The binding site on this putative adenylate kinase, from a Euryarchaeota archaeon, sets leucine and isoleucine side chains among carboxylates and stretches of loop. A binder must cover the nonpolar groups while compensating the polar ones for the water they lose. All structures and effects on binding below came from a prediction model, and none was measured.

Target sequence: MFSRYCVLAYILLPFRMFMQPLRIAVTGTPGSGKTSFCNYGNINSIKVLDLAKSYDGVVEESLNSELSLIDVDLLNEILTEEWRKPPESNLFIDGHLSHNLPVDSVILLRCRPDVLESRLQSRNWSEEKIVENVECELLSTIAGELDEKSSTVEIDTTDKKTSEIWEEVNEWLNGERKTQMLQIDWIAELHS

Starting binder, a 64-residue design with two helices: NQIKENIKNRIKRDEKHLEYLIKKLKEIKGKSGELSPSDIRIIKAIETLIKNIEKLIEKLKKRQ

Structure prediction before any mutation:
Amino acid sequence: MFSRYCVLAYILLPFRMFMQPLRIAVTGTPGSGKTSFCNYGNINSIKVLDLAKSYDGVVEESLNSELSLIDVDLLNEILTEEWRKPPESNLFIDGHLSHNLPVDSVILLRCRPDVLESRLQSRNWSEEKIVENVECELLSTIAGELDEKSSTVEIDTTDKKTSEIWEEVNEWLNGERKTQMLQIDWIAELHS
Amino acid sequence: NQIKENIKNRIKRDEKHLEYLIKKLKEIKGKSGELSPSDIRIIKAIETLIKNIEKLIEKLKKRQ
């Protein structure tokens, strides 16, 4: 009995590798599901706006936090020093500017433009702001801002529960999914 | 130095995004048949973004 348990534990050691905790940007167009993901279960997260407030990096605060103006270059400079040591546990950085911070890896959430438009309509945004962000998603603007050398996963949230998105993230964090960029091409879906 | 390397990487990233947008613009404009009102709106949005990225690349190259 004990020898069988020891063999099982020995076999499971590769799957329980000690991994250094990471700071992980959760980015994507407003409405792509960042906050729902970052609030799932016991995920350790912080919003970019709250980081900016802590370091006087807010240029102009808005009632809608995703419309606040943040000096991301200043915040990057400060956090490059503050974040020299790894976190105590994985820390998810919630915000559409989070990929501009000195993070270890990036989760890019995507959402089909028609579904994104519906999600944003419920937020009491002006039609102009809704159209601007739907076009941002359609044109893959945030994906174009990512460094190819970054450890990145791109996840379509359109028809997925938050638990399913988290499962995909876990597969990627465990090395079961390859780092990939620009997998989703909404323009091609419209004109193919 | 590190500042110059960061600028070089930003230019490379933006040039790749520009290449993608130019390719998509050609695909939409080159399809046979009439362009829908949706196609025209997308073309305008792509052209605006291309112009903005080109300006950013130009500014970054002057800092190299």

Each mutant was made from the current lead and compared with it. Residues numbered up to 64 belong to the binder, and all higher numbers mentioned belong to the target.

## Mutant 1: Lys24Ile/Lys31Gly

In the starting design, Lys24 on the first helix formed a salt bridge with target Asp185 and lay against Ile187, while Lys31, in a loop, grazed His191. Predicted binding was reduced. No reliable pose emerged, possibly because isoleucine cannot pair with the carboxylate, although glycine may also have loosened the loop.

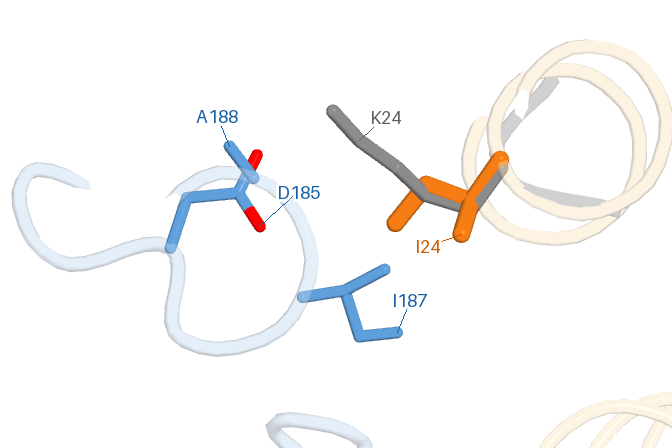
Lys24Ile overlaid on the lead's pose near Asp185 and Ile187, with the old side chain gray, the new one orange and target residues blue. The close-ups each come from a single predicted structure, whose polar contacts are dashed; a bond that most other predictions lack is treated as absent in the text.

## Mutant 2: Tyr20Pro/Ala45Pro

Tyr20 hydrogen-bonded to and rested on target Asp185; Ala45, on the second helix, only brushed Glu135 and Leu139. The calculation disfavored this pair and could not place the binder with confidence. Proline lacks a backbone NH, so both helices were probably disturbed.

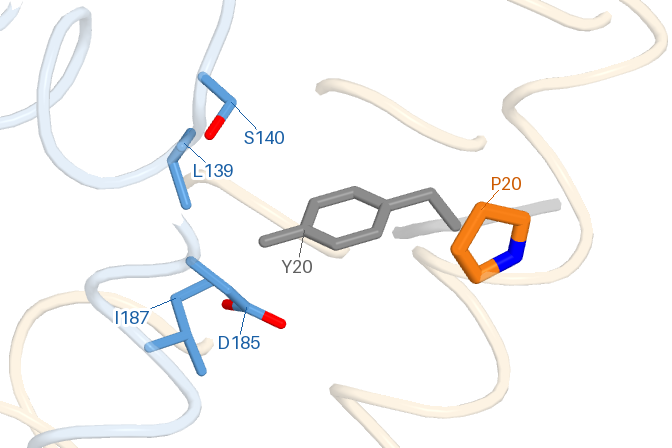
Tyr20Pro overlaid on the lead's pose near Leu139 and Asp185.

## Mutant 3: Tyr20Phe/Ile28Pro/Ile42Val/Ile46Leu

Besides Tyr20 at Asp185, these mutations replaced isoleucines 28, 42 and 46, which touched target Ile187, Leu138 and Leu139, respectively. Predicted binding was reduced, with no dependable pose. The missing tyrosine hydroxyl and the helical proline were both plausible causes.

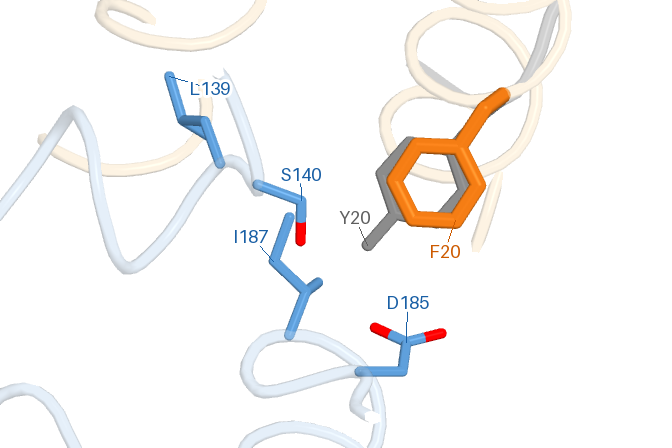
Tyr20Phe overlaid on the lead's pose near Asp185 and Ile187.

## Mutant 4: Ile28Val

Ile28, late in the first helix, lay against target Ile187. Shortening it was favored by the calculation, and this mutant became the current lead. Val28 contacted His191 instead, while Lys24 gained packing against Asp185 and Ile42 against Leu139. The smaller side chain may have let the helices settle more closely.

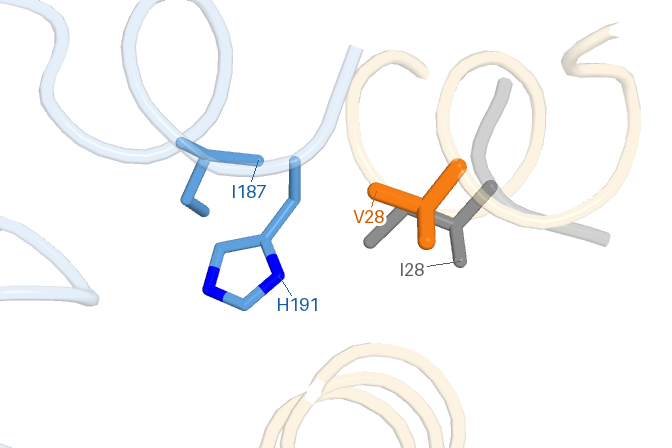
Ile28Val with target Ile187 and His191.

## Mutant 5: Val28Gln/Arg41Lys

Val28 sat against target His191, whereas Arg41 had no consistent partner. Predicted binding was sharply reduced, and the pose became uncertain. A longer, polar glutamine may have fitted poorly in valine's place, though it was not tested alone.

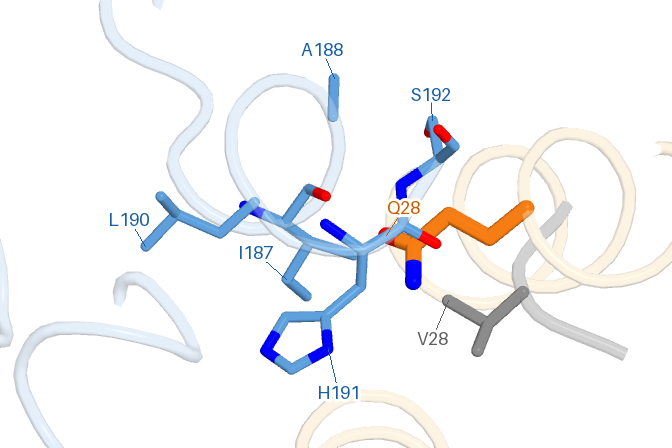
Val28Gln overlaid on the lead's pose near Ile187 and His191.

## Mutant 6: Ser38Leu/Ala45Ile

Both original residues lay on the second helix with only glancing contacts, Ser38 to target His191 and Ala45 to Glu135 and Leu139. The calculation strongly disfavored the mutant. No trustworthy pose resulted, perhaps because these positions had little room for bulk.

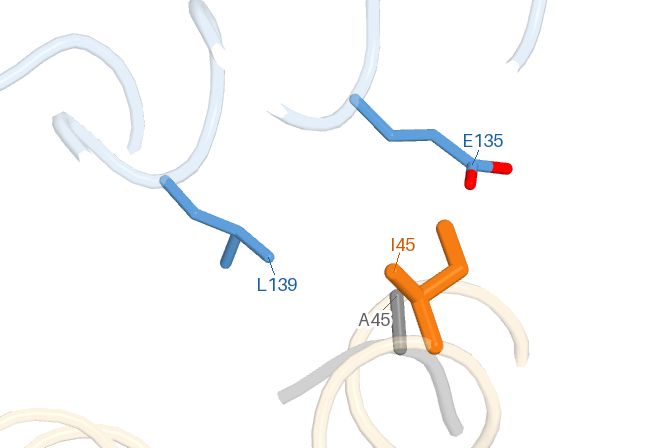
Ala45Ile with target Glu135 and Leu139.

## Mutant 7: Ile22Lys/Leu49Glu

Ile22 made no lasting target contact, and Leu49 leaned on target Leu139. Predicted binding was greatly improved, and both mutations were carried forward. Lys22 stayed clear of the target and Glu49 still touched Leu139. His17 gained contact with Ser140 and Ala45 with Glu135, while Ile42 lost Leu138 and Leu139, and Ile46 lost Leu139. These shifts did not readily explain so large a gain.

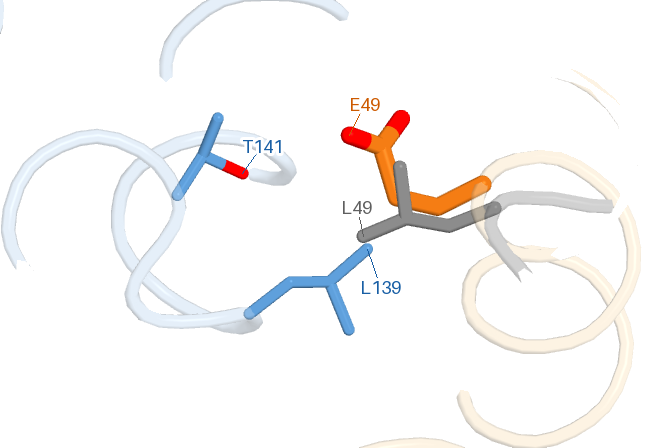
Leu49Glu with target Leu139 and Thr141.

## Mutant 8: Lys16Ile/Lys24Glu

These first-helix lysines formed salt bridges, Lys16 with target Glu148 and Lys24 with Asp185. Their replacement was heavily disfavored by the calculation, which found no convincing pose. Neither new residue could keep its bridge, and Glu24 would probably repel Asp185.

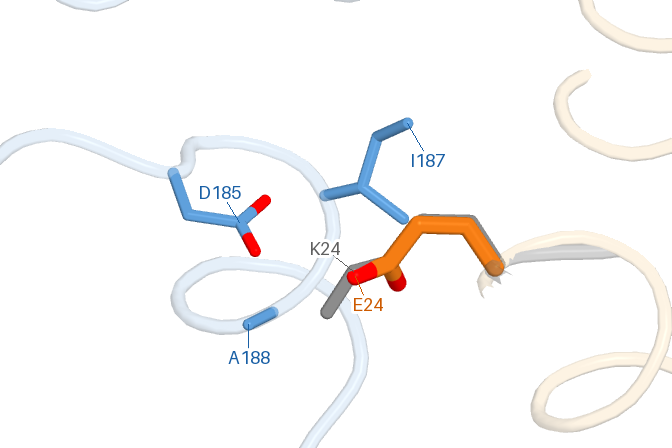
Lys24Glu with target Asp185 and Ile187.

## Mutant 9: Arg10Lys/Lys16Arg

In the current lead, Arg10 paired with target Asp73 and Lys16 with Glu148. Predicted binding was improved, making this the new lead. Arg16 kept the salt bridge and added hydrogen bonds to the backbone of Gly144 and Leu146. Lys10 had no regular partner, and Asp39 lost its hydrogen bond to His191. Arginine's ability to reach several acceptors at once probably helped, although the two mutations were not separated.

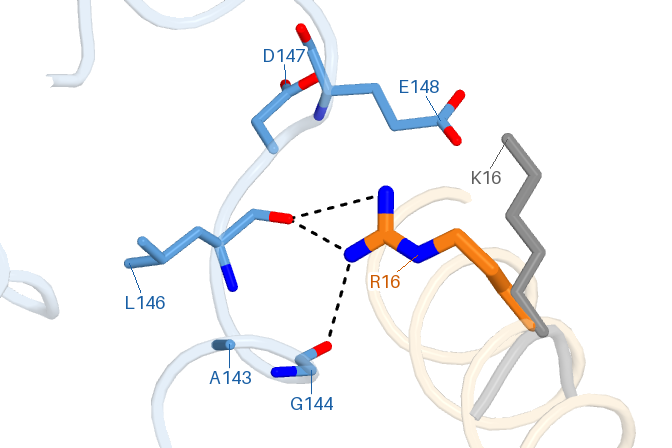
Lys16Arg with target Gly144, Leu146 and Glu148.

## Mutant 10: Asn1Ser/Asn9Gly/Lys12Arg/Ile42Ser

Asn1, Asn9 and Lys12 had no persistent target contacts, and Ile42 by now touched target Leu190. The calculation favored this set, which was retained whole. Arg12 formed a salt bridge with Glu148, and Ser42 hydrogen-bonded to and rested on His191; Ser1 and Gly9 remained unengaged. Asp39 regained its bond to His191, Lys31 exchanged packing on that residue for a bond to its backbone, and Ile46 returned to Leu139. Polar contacts at both ends of the site may have shared in the gain.

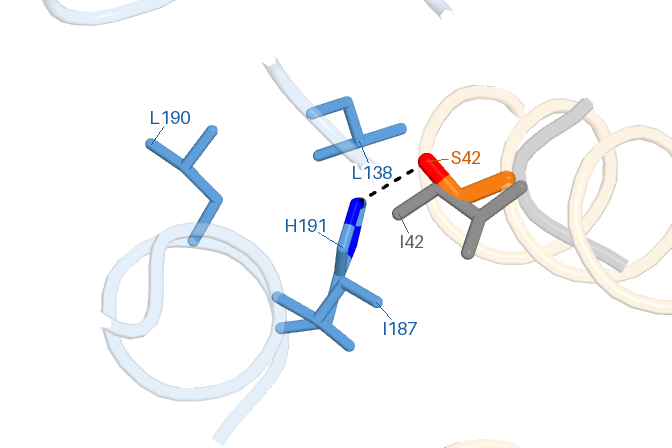
Ile42Ser with target Leu190 and His191.

## Mutant 11: Tyr20His

Tyr20 still hydrogen-bonded to and covered target Asp185. With histidine, predicted binding was greatly reduced. His20 hardly reached Asp185, and although Arg13 gained packing against Gly144 and Glu145, the Arg12–Glu148 bridge and the Arg16–Gly144 and Lys31–His191 backbone bonds disappeared. Tyrosine's longer reach apparently helped position the whole helix.

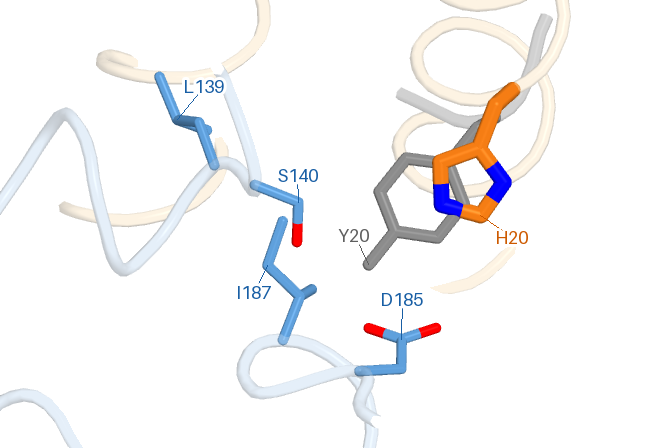
Tyr20His with target Asp185 and Ile187.

## Mutant 12: Arg13Tyr

Arg13 hydrogen-bonded to the backbone of target Glu145, lay against Leu146 and paired with Asp147. This mutation was disfavored by the calculation. Tyr13 touched and hydrogen-bonded to Asp147, and Lys10 bridged to Asp73, but these apparently did not offset the lost charge and backbone bond.

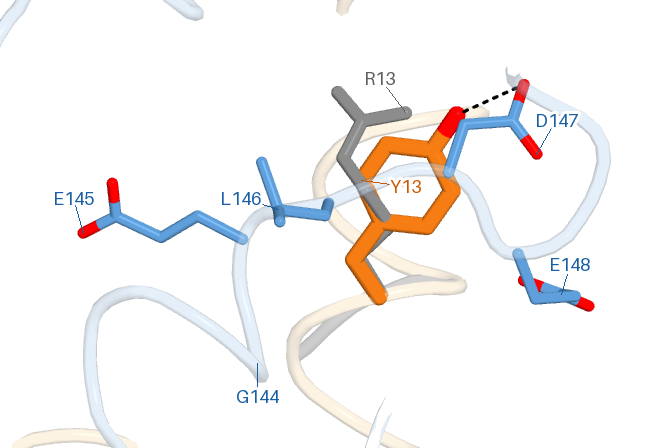
Arg13Tyr with target Glu145, Leu146 and Asp147.

## Mutant 13: Arg13Gln/Arg16Gln/Tyr20Met/Ser42Ala

The arginines engaged the target's Gly144–Glu148 stretch, Tyr20 held Asp185, and Ser42 bonded to His191. Predicted binding was markedly reduced. Gln13 kept the Glu145 backbone bond, but Gln16 only skimmed Glu148, Met20 had no stable contact, and Ala42 merely rested on His191. His17 lost its hold on Leu139 and Ser140, and binder Glu27 approached the like-charged Asp185. The combined loss of polar contacts was the likely cause.

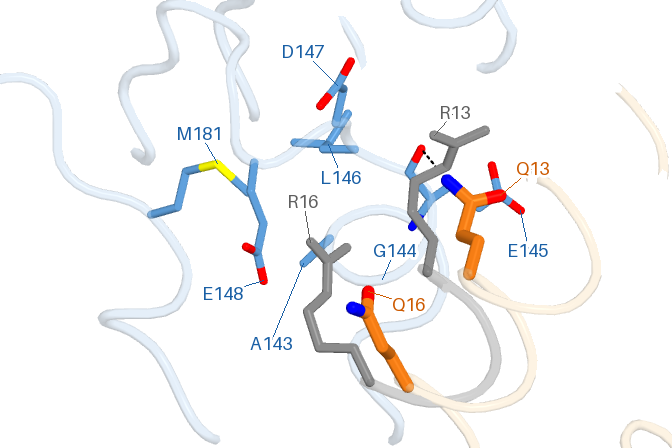
Arg13Gln/Arg16Gln with target Glu145, Asp147 and Glu148.

## Mutant 14: Arg16Lys/His17Thr

Arg16 bound target Glu148 and the nearby backbone, while His17 hydrogen-bonded to the Leu139 backbone and contacted Ser140 and Gly144. The calculation strongly disfavored the pair, leaving the pose unresolved. Earlier leads had tolerated Lys16, so the shorter Thr17 may well have contributed.

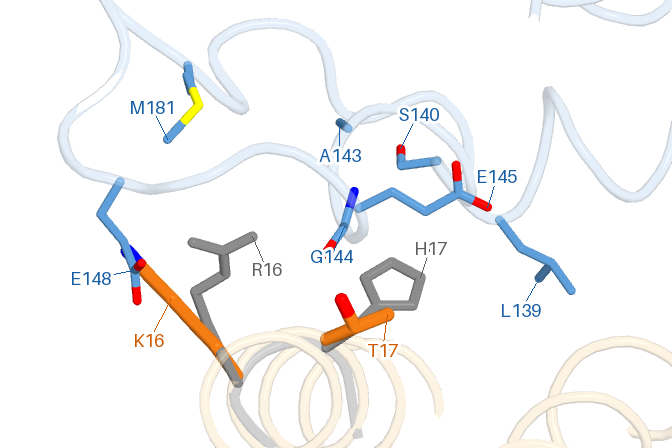
Arg16Lys/His17Thr overlaid on the lead's pose near Leu139, Gly144 and Glu148.

## Mutant 15: His17Ala/Leu21Met

His17 and Leu21, one helical turn apart, both met target Leu139, through a backbone bond and packing, respectively. Predicted binding was much reduced, and no credible pose remained. Alanine could not supply that bond, but methionine's share of the loss was unknown.

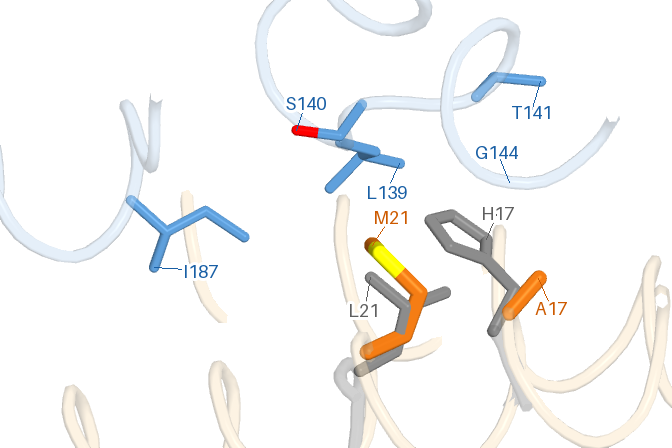
His17Ala/Leu21Met overlaid on the lead's pose near Leu139, Ser140 and Gly144.

## Mutant 16: Leu21Phe/Lys24Tyr/Val28Ile/Ser42His

Leu21 touched target Leu139, Lys24 contacted Asp185 and Ile187, and Val28 and Ser42 met His191. The mutant was strongly disfavored by the calculation and could not be placed reliably. Every replacement added bulk and Tyr24 removed a charge, so crowding and a lost salt bridge were both possible.

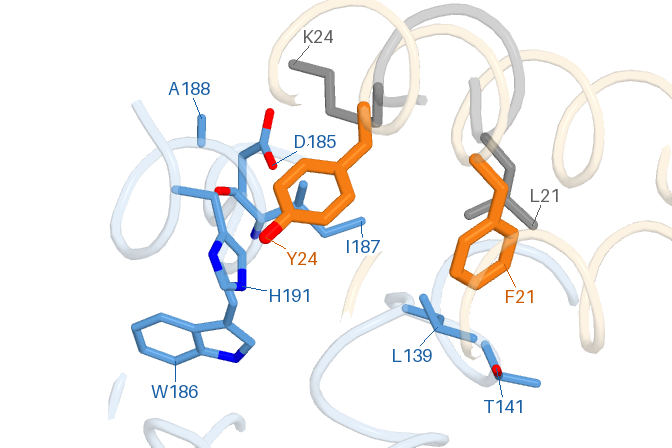
Leu21Phe/Lys24Tyr overlaid on the lead's pose near Leu139, Asp185 and Ile187.

## Mutant 17: Arg16Lys/Ala45Arg

Arg16 held target Gly144, Leu146 and Glu148, and Ala45 sat against Glu135. Predicted binding was steeply reduced, with no well-defined pose. Despite the acid nearby, Arg45 may have been too large, as suspected for isoleucine there; Lys16 probably also gave up backbone bonds.

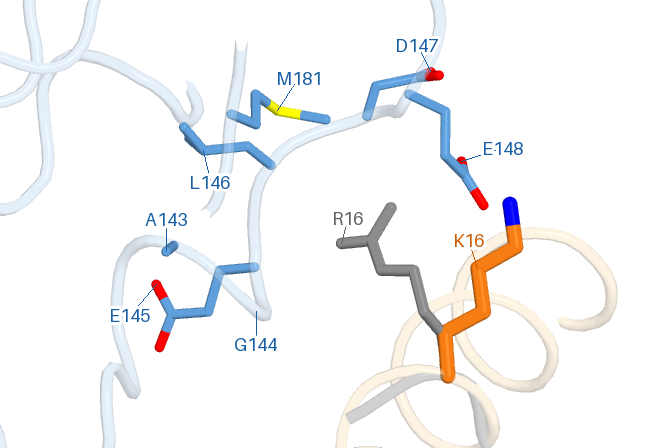
Arg16Lys overlaid on the lead's pose near Gly144, Leu146 and Glu148.

## Mutant 18: Arg13Lys

Arg13 contacted target Leu146, Asp147 and the Glu145 backbone. Predicted binding was essentially unchanged, and the current lead was kept. Lys13 preserved only the backbone bond, suggesting that this bond and a positive charge mattered more than a fixed bridge to Asp147.

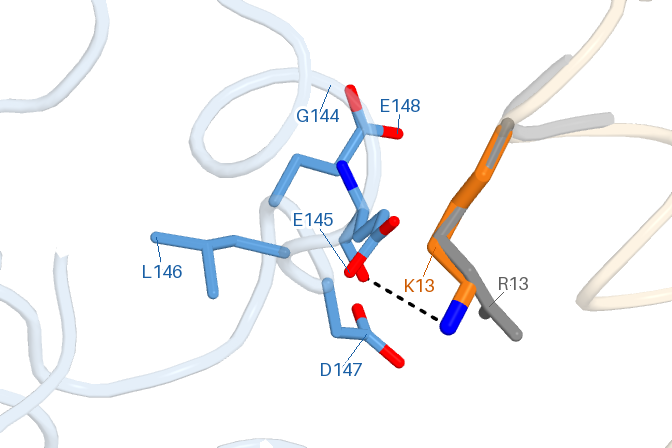
Arg13Lys with target Glu145 and Asp147.

## What the predictions favor

The best design was mutant 10, which carried Asn1Ser/Asn9Gly/Arg10Lys/Lys12Arg/Lys16Arg/Ile22Lys/Ile28Val/Ile42Ser/Leu49Glu. Its interface was modelled with confidence, and its predicted binding was greatly improved over the start.

Final binder: SQIKENIKGKIRRDERHLEYLKKKLKEVKGKSGELSPSDIRSIKAIETEIKNIEKLIEKLKKRQ

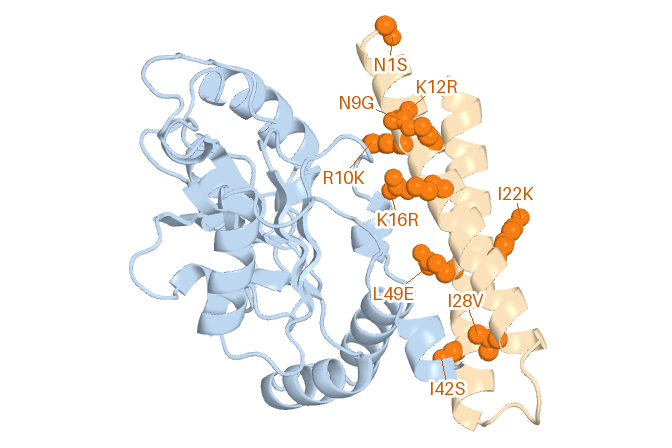
The final complex, with the target pale blue, the binder pale orange and side chains that differ from the start as orange spheres.

The predictions favored a positively charged first helix facing the target's acids: arginines at binder positions 12 and 16 for Glu148, arginine or lysine at 13 for the Glu145 backbone, and lysine at 24 for Asp185. Tyr20 at Asp185 had the clearest individual support. Target Leu139 was held by a backbone bond from His17 and packing from Leu21, Ile46 and Glu49. Around target His191, the preferred design combined a compact Val28 with polar partners in Lys31, Asp39 and Ser42.

The calculations argued against shortening Tyr20 to histidine and placing tyrosine at 13. Less certainly, because these mutations came in groups, they argued against helical prolines, removing the charge at 16 or 24, shrinking His17, and adding bulk at 21, 38, 42 or 45.